The nanobody in these designs covers a patch of a Vibrio 2Fe-2S ferredoxin-type domain-containing protein, where a cysteine-rich loop lies beside a helix.

Target: MTVELVVNNKTNMVTKGESISDKAHSIEGAEFSCLKGKCGRCLVEVINGELGHLSNSELEFLKLMGLATDGKYRLLCQGIAKSNAVVRKF

Starting nanobody: EVQLVESGGGLVQPGGSLRLSCAASDYTVEDDFNGWYRQAPGKGREFVAAIAALDVTFYADSVKGRFTISRDNSKNTVYLQMNSLRAEDTAVYYCAAADLDRDSKLYWGQGTQVTVSS

Structure prediction before any mutation:
């Protein structure tokens, strides 16, 4: 029932299907602040895997930044742990 | 109505510095998304820098280390400090504000010209 979330080469075990924001306090390698998709502190590049559907605020944030909205960039706090993923701090 | 007024542009030599200001009225800059964008002649408008909720900042790769975005909530103003200016920084600079809670309605200033030339 767990998957690996690797953030800047730090391995984290997260429950499959769980919102990453619920475990933000224990995720090594990532920075979180607002947990609402507004501040961008948790912005990452997805190297491998996927983190589920982009939230509306996340989508608009990425557009304002001029970043791709196809899942290559994510606000990690808006992600869902569906399968193993590897991300890197922006 | 929401108004954003840029100022501080001008002509400067390469290596010089300018500080752009974006004064807001009928919009509160505190804890919201505020950005600077630029448009060079014949090109599209491109992202330069942003300050988001909780004062988290972002920069385009081309300006990292040279530009600093900040805001002064007491003056309801967003700033862009531009150092080590280069000819390629020549553009009209626009500030923008977005209310991410209201379907990301985007407000733009009128622009201020920055020209970097010897």
């Amino acid at each position: 029932m767990t998957v690996e979330l690797v953030v800047n080469n730090k391995t984290n075990m997260v429950t499959k299907g769980e919102s990453i924001s619920d475990k933000a306090h224990s995720i090594e390698g990532a920075e979180f602040s607002c947990l609402k998709g507004k501040c961008g502190r948790c912005l990452v590049e997805v190297i491998n895997g996927e983190l589920g559907h982009l939230s509306n605020s996340e989508l608009e944030f990425l557009k304002l930044m001029g970043l791709a909205t196809d899942g290559k960039y994510r606000l990690l706090c808006q992600g869902i742990a569906k399968s193993n993923a590897v991300v890197r701090k922006f | 109505e929401v108004q954003l007024v840029e100022s501080g542009g001008g002509l400067v030599q390469p290596g010089g510095s300018l500080r752009l200001s974006c004064a807001a009225s009928d919009y509160t800059v505190e804890d919201d998304f505020n950005g600077w964008y630029r448009q060079a002649p014949g090109k599209g408008r491109e992202f330069v820098a942003a300050i988001a909720a909780l004062d988290v900042t972002f920069y385009a790769d081309s300006v990292k280390g040279r530009f600093t975005i900040s805001r002064d909530n007491s003056k309801n103003t967003v700033y862009l400090q531009m150092n080590s200016l280069r000819a390629e920084d020549t553009a009209v600079y626009y500030c923008a504000a977005a209310d991410l809670d209201r379907d990301s309605k985007l407000y733009w200033g009128q622009g201020t010209q920055v020209t970097v030339s010897s």

Residues are numbered sequentially along each chain, without an antibody numbering scheme. The target's loop runs from S33 to R41, and its helix presents S57, E60, F61, L64 and M65. All structures and binding effects here are computed, not measured. Each design mutates the reference, the best nanobody so far, and is compared with it.

Problem: In CDR2, A53 rests against target K38 and C39. What does A53F do?

Solution: The design is predicted to bind better and becomes the reference. F53 keeps both contacts and adds target C34, while binder F33 gains target M65. The ring probably covers loop surface that alanine cannot reach.

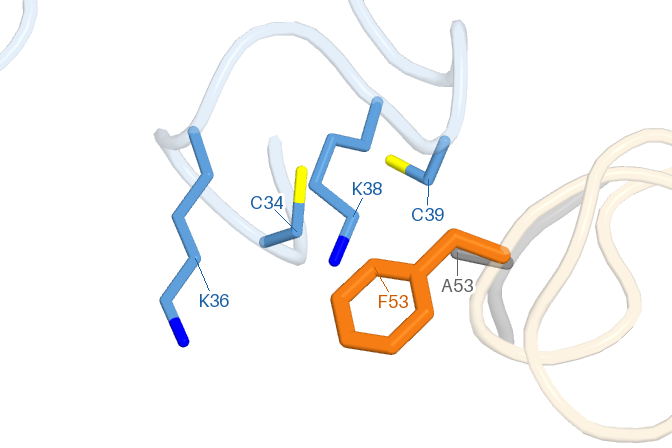
A53F beside target C34, K36, K38 and C39, with the old side chain gray, the new one orange and target residues blue. In every panel, a dashed line is a polar contact in that particular model; a bond that most other predictions lack is treated as absent in the text.

Problem: In CDR3, L100 touches target K38, E60 and F61, and L106 touches target L64. How does L100F/L106M fare?

Solution: Predicted affinity falls. M106 keeps L64, but F100 trades K38 and F61 for L64, and binder D101 loses its packing against K38. The ring may fit poorly between loop and helix, though either mutation could be responsible.

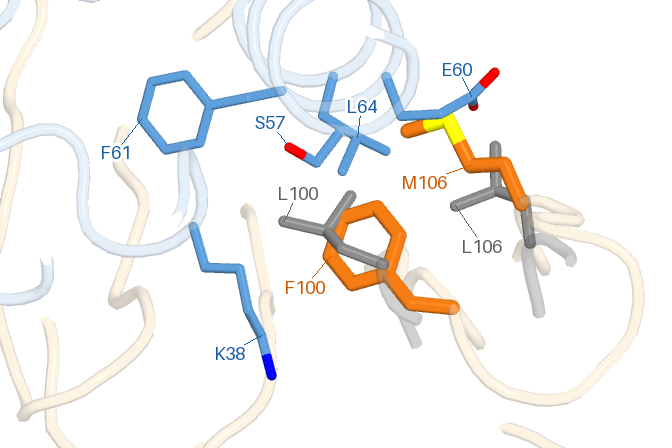
L100F/L106M with target K38, S57, E60, F61 and L64.

Problem: V29 in CDR1 has no steady target contact, and A98 in CDR3 lies against target L64. What follows from V29I/A98S?

Solution: The modelled interface improves, and both mutations join the reference. I29 still has no steady contact and S98 only grazes L64, so the contacts do not explain the gain.

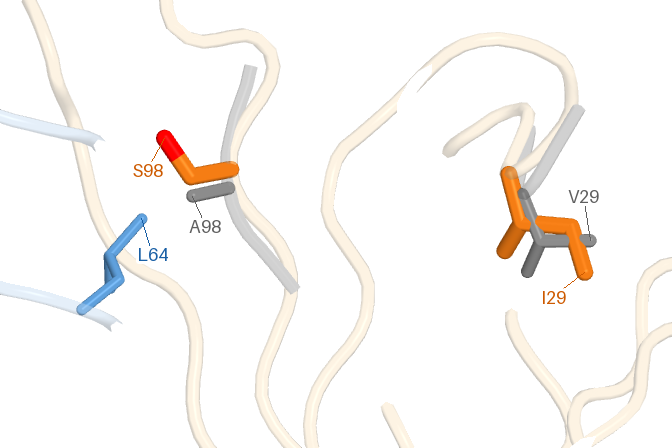
A98S/V29I with target L64.

Problem: D99 brushes target K38, while L100 spans target K38, E60 and F61. What is the effect of D99S/L100T?

Solution: Predicted affinity falls sharply. S99 has no steady contact and T100 only skims K38, although binder S98 settles against target L64. Threonine is probably too short and polar to replace leucine, but losing the aspartate may also matter.

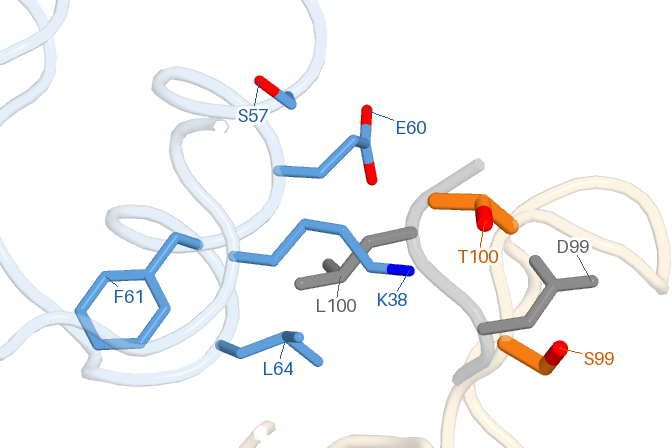
L100T/D99S with target K38, S57, E60, F61 and L64.

Problem: Binder S104 meets target E60, one of the three partners of L100. How does L100V/S104T compare?

Solution: It is predicted to bind much worse. V100 only grazes target G37, S57 and L64, and T104 loses E60. Hydrophobicity without leucine's reach may be insufficient, though the two mutations cannot be separated.

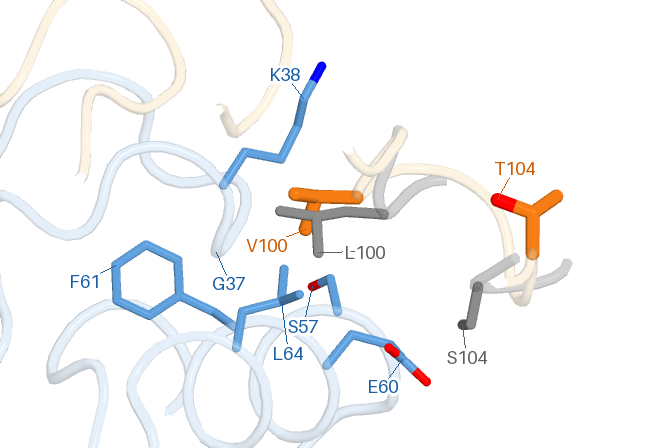
L100V/S104T with target G37, K38, S57, E60, F61 and L64.

Problem: T28 in CDR1 makes no steady contact with the target. Does T28P matter?

Solution: Predicted affinity is essentially unchanged, and the reference stays. P28 also makes no steady contact, and the loop apparently tolerates its rigidity.

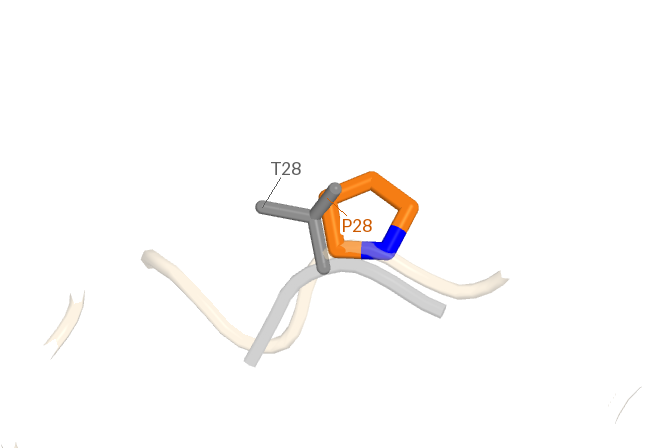
T28P, with no target residue near enough to draw.

Problem: Binder F33 covers target F61, L64 and M65. L54 touches target S33 and C34, V56 touches target C39 and R41, and D101 forms a salt bridge with target K38. What does F33R/L54V/V56A/D101G do?

Solution: The modelled interface deteriorates greatly. R33 gains a salt bridge to target E60 and a hydrogen bond to the target S57 backbone, but drops M65. A56 keeps its partners, V54 makes only glancing contacts, G101 loses the K38 bridge, and binder L100 loses F61. These losses together seem to outweigh the new bonds.

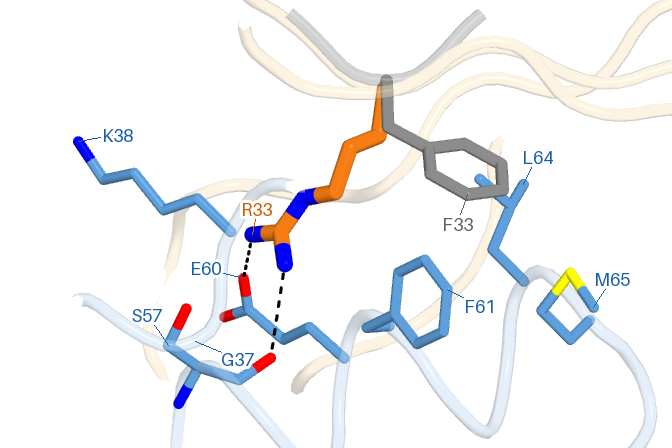
F33R with target G37, K38, S57, E60, F61, L64 and M65.

Problem: S98 grazes target L64, D101 pairs with target K38, and neither T28 nor R102 has a steady contact. What comes of T28P/S98Q/D101E/R102E?

Solution: Predicted affinity rises, and all four mutations enter the reference. Q98 packs against L64, and E101 both bridges to K38 and lies along it, although binder L100 loses target E60. P28 and E102 have no steady contacts. The longer side chains at 98 and 101 plausibly help, but neither is tested alone.

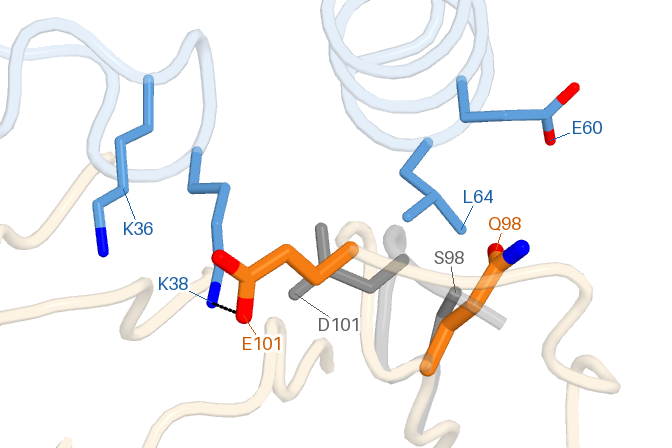
D101E/S98Q with target K36, K38, E60 and L64.

Problem: Binder F53 lies over target C34, K38 and C39. How does F53W perform?

Solution: It is predicted to bind worse. W53 keeps all three partners and adds target K36, and binder L100 regains target E60. The contacts do not explain the decline, though the bulkier ring may sit less comfortably on the loop.

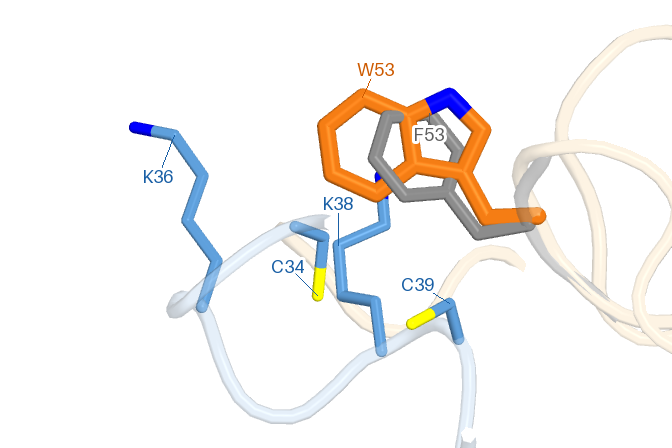
F53W with target C34, K36, K38 and C39.

Problem: Binder L106 rests on target L64. What happens with L106N?

Solution: The modelled interface deteriorates. N106 hardly reaches L64, and a polar amide is probably a poor partner for that leucine. New contacts with target E60, a hydrogen bond from binder Q98 and packing by L100, do not compensate.

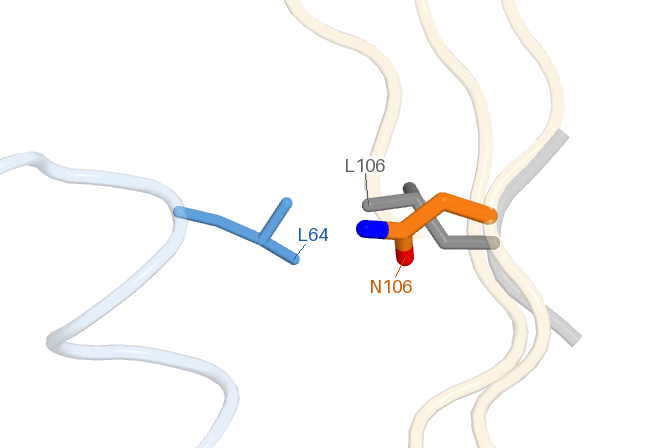
L106N with target L64.

Problem: In CDR2, L54 meets target S33 and C34, and V56 meets target C39 and R41. What does L54R/V56L bring?

Solution: Predicted affinity drops steeply, and the nanobody adopts a different pose. R54 forms a salt bridge with target E31 and a hydrogen bond to the target F90 backbone, but sits near the like charge of target K89. L56 lies against F90. The larger pair may not fit the original site.

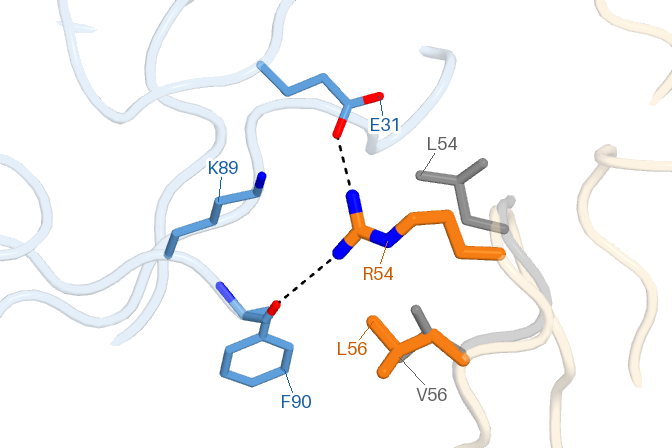
L54R/V56L with target E31, K89 and F90, the old binder laid onto the new pose.

Problem: Binder F33 covers target F61, L64 and M65, and Q98 also touches L64. Where does F33W/Q98T lead?

Solution: The design is predicted to bind worse. W33 keeps the same partners and binder L100 regains target E60, but T98 only brushes L64. Either the larger ring or the looser contact could be responsible.

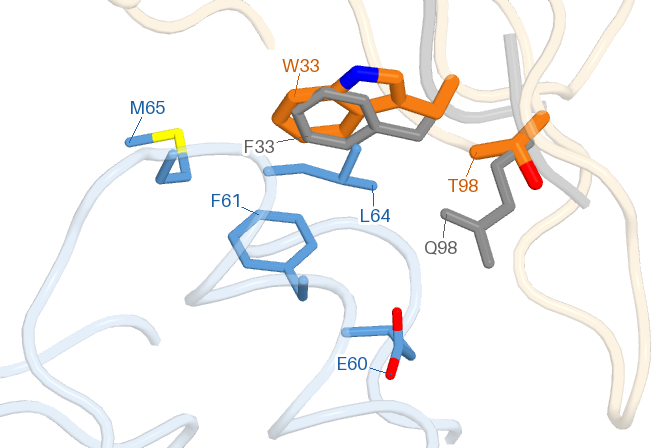
F33W/Q98T with target E60, F61, L64 and M65.

Problem: The partners of binder F53 are target C34, C39 and the positively charged K38. What is the result of F53E?

Solution: Predicted affinity falls a long way. E53 touches K38 and C39 without forming a salt bridge, and loses C34. Binder F58 gains target L43, but L100 loses K38 and F61, and E101 loses its bridge. The ring may help position K38 for CDR3.

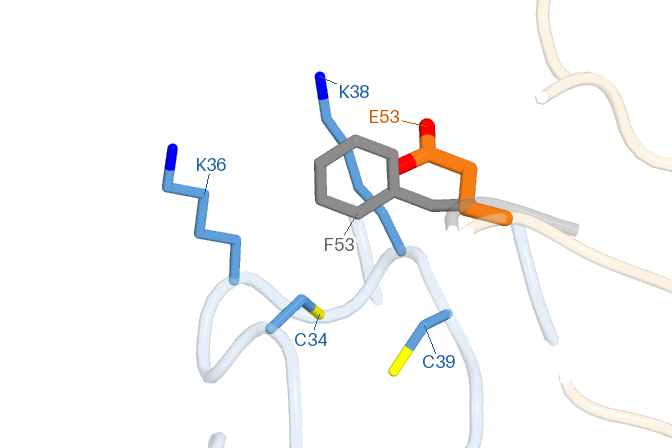
F53E with target C34, K36, K38 and C39.

Problem: D31 in CDR1 grazes target K38, and Q98 lies against target L64. How does D31G/Q98P turn out?

Solution: The modelled interface deteriorates severely. P98 keeps L64, but G31 has no steady contact, binder L100 loses target K38 and F61, and the E101 bridge breaks. Proline may reshape CDR3, or removing an acid near K38 may contribute.

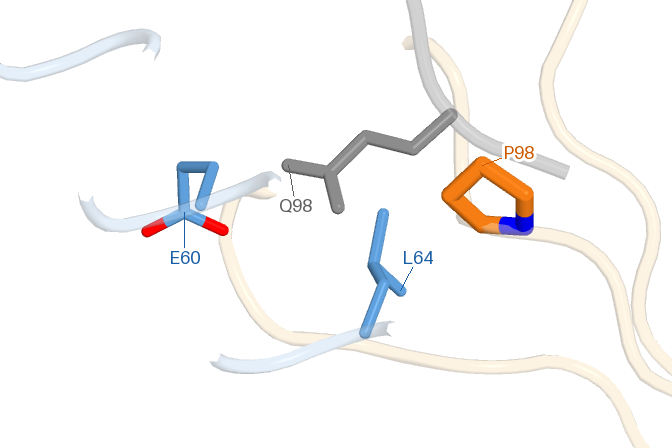
Q98P with target E60 and L64.

Problem: Binder D31 brushes target K38, F33 covers the target's helix, and F53 and V56 lie on its loop. What does D31S/F33I/F53M/V56R do?

Solution: It is predicted to bind far worse. The model finds no reliable placement, so new contacts cannot be read. Removing two aromatic rings and adding arginine near target R41 are plausible causes.

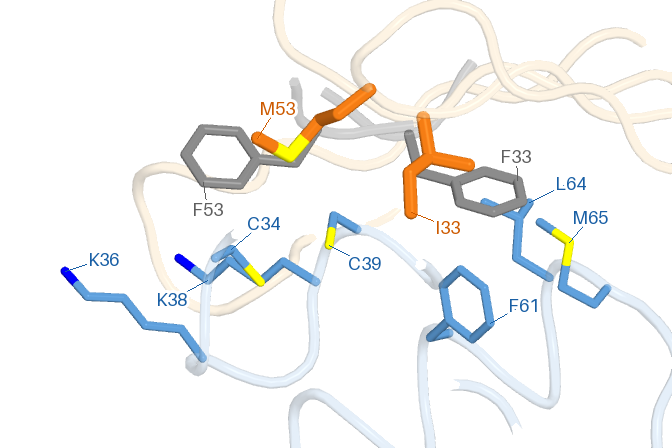
F33I/F53M with target C34, K36, K38, C39, F61, L64 and M65.

Problem: Binder F53 touches target C34, K38 and C39, and D99 skims K38. What about F53L/D99G?

Solution: Predicted affinity is much lower. L53 loses C34, and G99 has no steady contact. Binder F33 loses target M65, L100 loses target F61, and the E101 bridge disappears. The resemblance to F53E suggests that the ring matters, though glycine may also loosen CDR3.

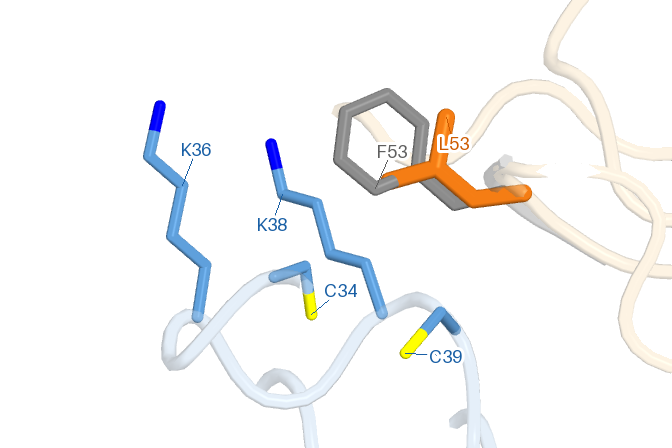
F53L with target C34, K36, K38 and C39.

Problem: Binder L100 now touches target K38 and F61. What does L100A change?

Solution: The design is predicted to bind much worse. A100 has no steady contact and the E101 bridge is lost, although binder L54 gains target C39 and F58 gains target L43. This single mutation suggests that leucine links loop and helix while supporting the neighbouring salt bridge.

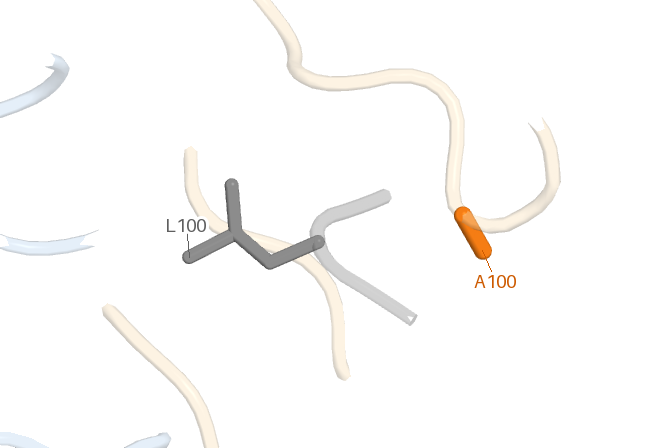
L100A, the old binder laid onto the new pose, with no target residue near enough to draw.

The best design overall carries T28P/V29I/A53F/A98Q/D101E/R102E. It has a confidently modelled interface and is predicted to bind far better than the start.

Final nanobody: EVQLVESGGGLVQPGGSLRLSCAASDYPIEDDFNGWYRQAPGKGREFVAAIAFLDVTFYADSVKGRFTISRDNSKNTVYLQMNSLRAEDTAVYYCAAQDLEEDSKLYWGQGTQVTVSS

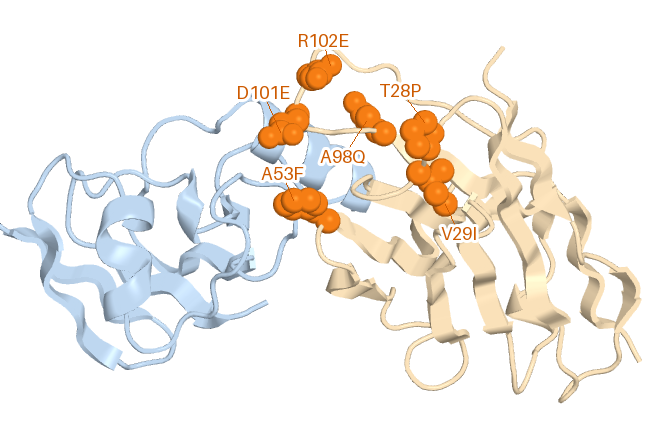
The final complex, target pale blue and binder pale orange, with side chains that differ from the start as orange spheres.

On the target's helix, the predictions favor hydrophobic cover for F61, L64 and M65, supplied by binder F33, F47, F58 and L106. Binder Q98 also packs against L64, and framework Y37 hydrogen-bonds to its backbone.

On the target's loop, they favor phenylalanine at binder position 53 over C34, K38 and C39, flanked by the compact nonpolar A52, L54 and V56. Between the two surfaces they favor leucine at 100, reaching target K38 and F61, and an acid at 101 that pairs with K38.

The predictions argue against shortening L100, putting tryptophan or glutamate at 53, and making 106 polar. Designs with arginine at 33, 54 or 56, proline at 98, or no aspartate at 31 or 99 also fare badly, though always alongside other mutations. In these models, extra contacts count for little when the packing and salt bridge around target K38 are lost.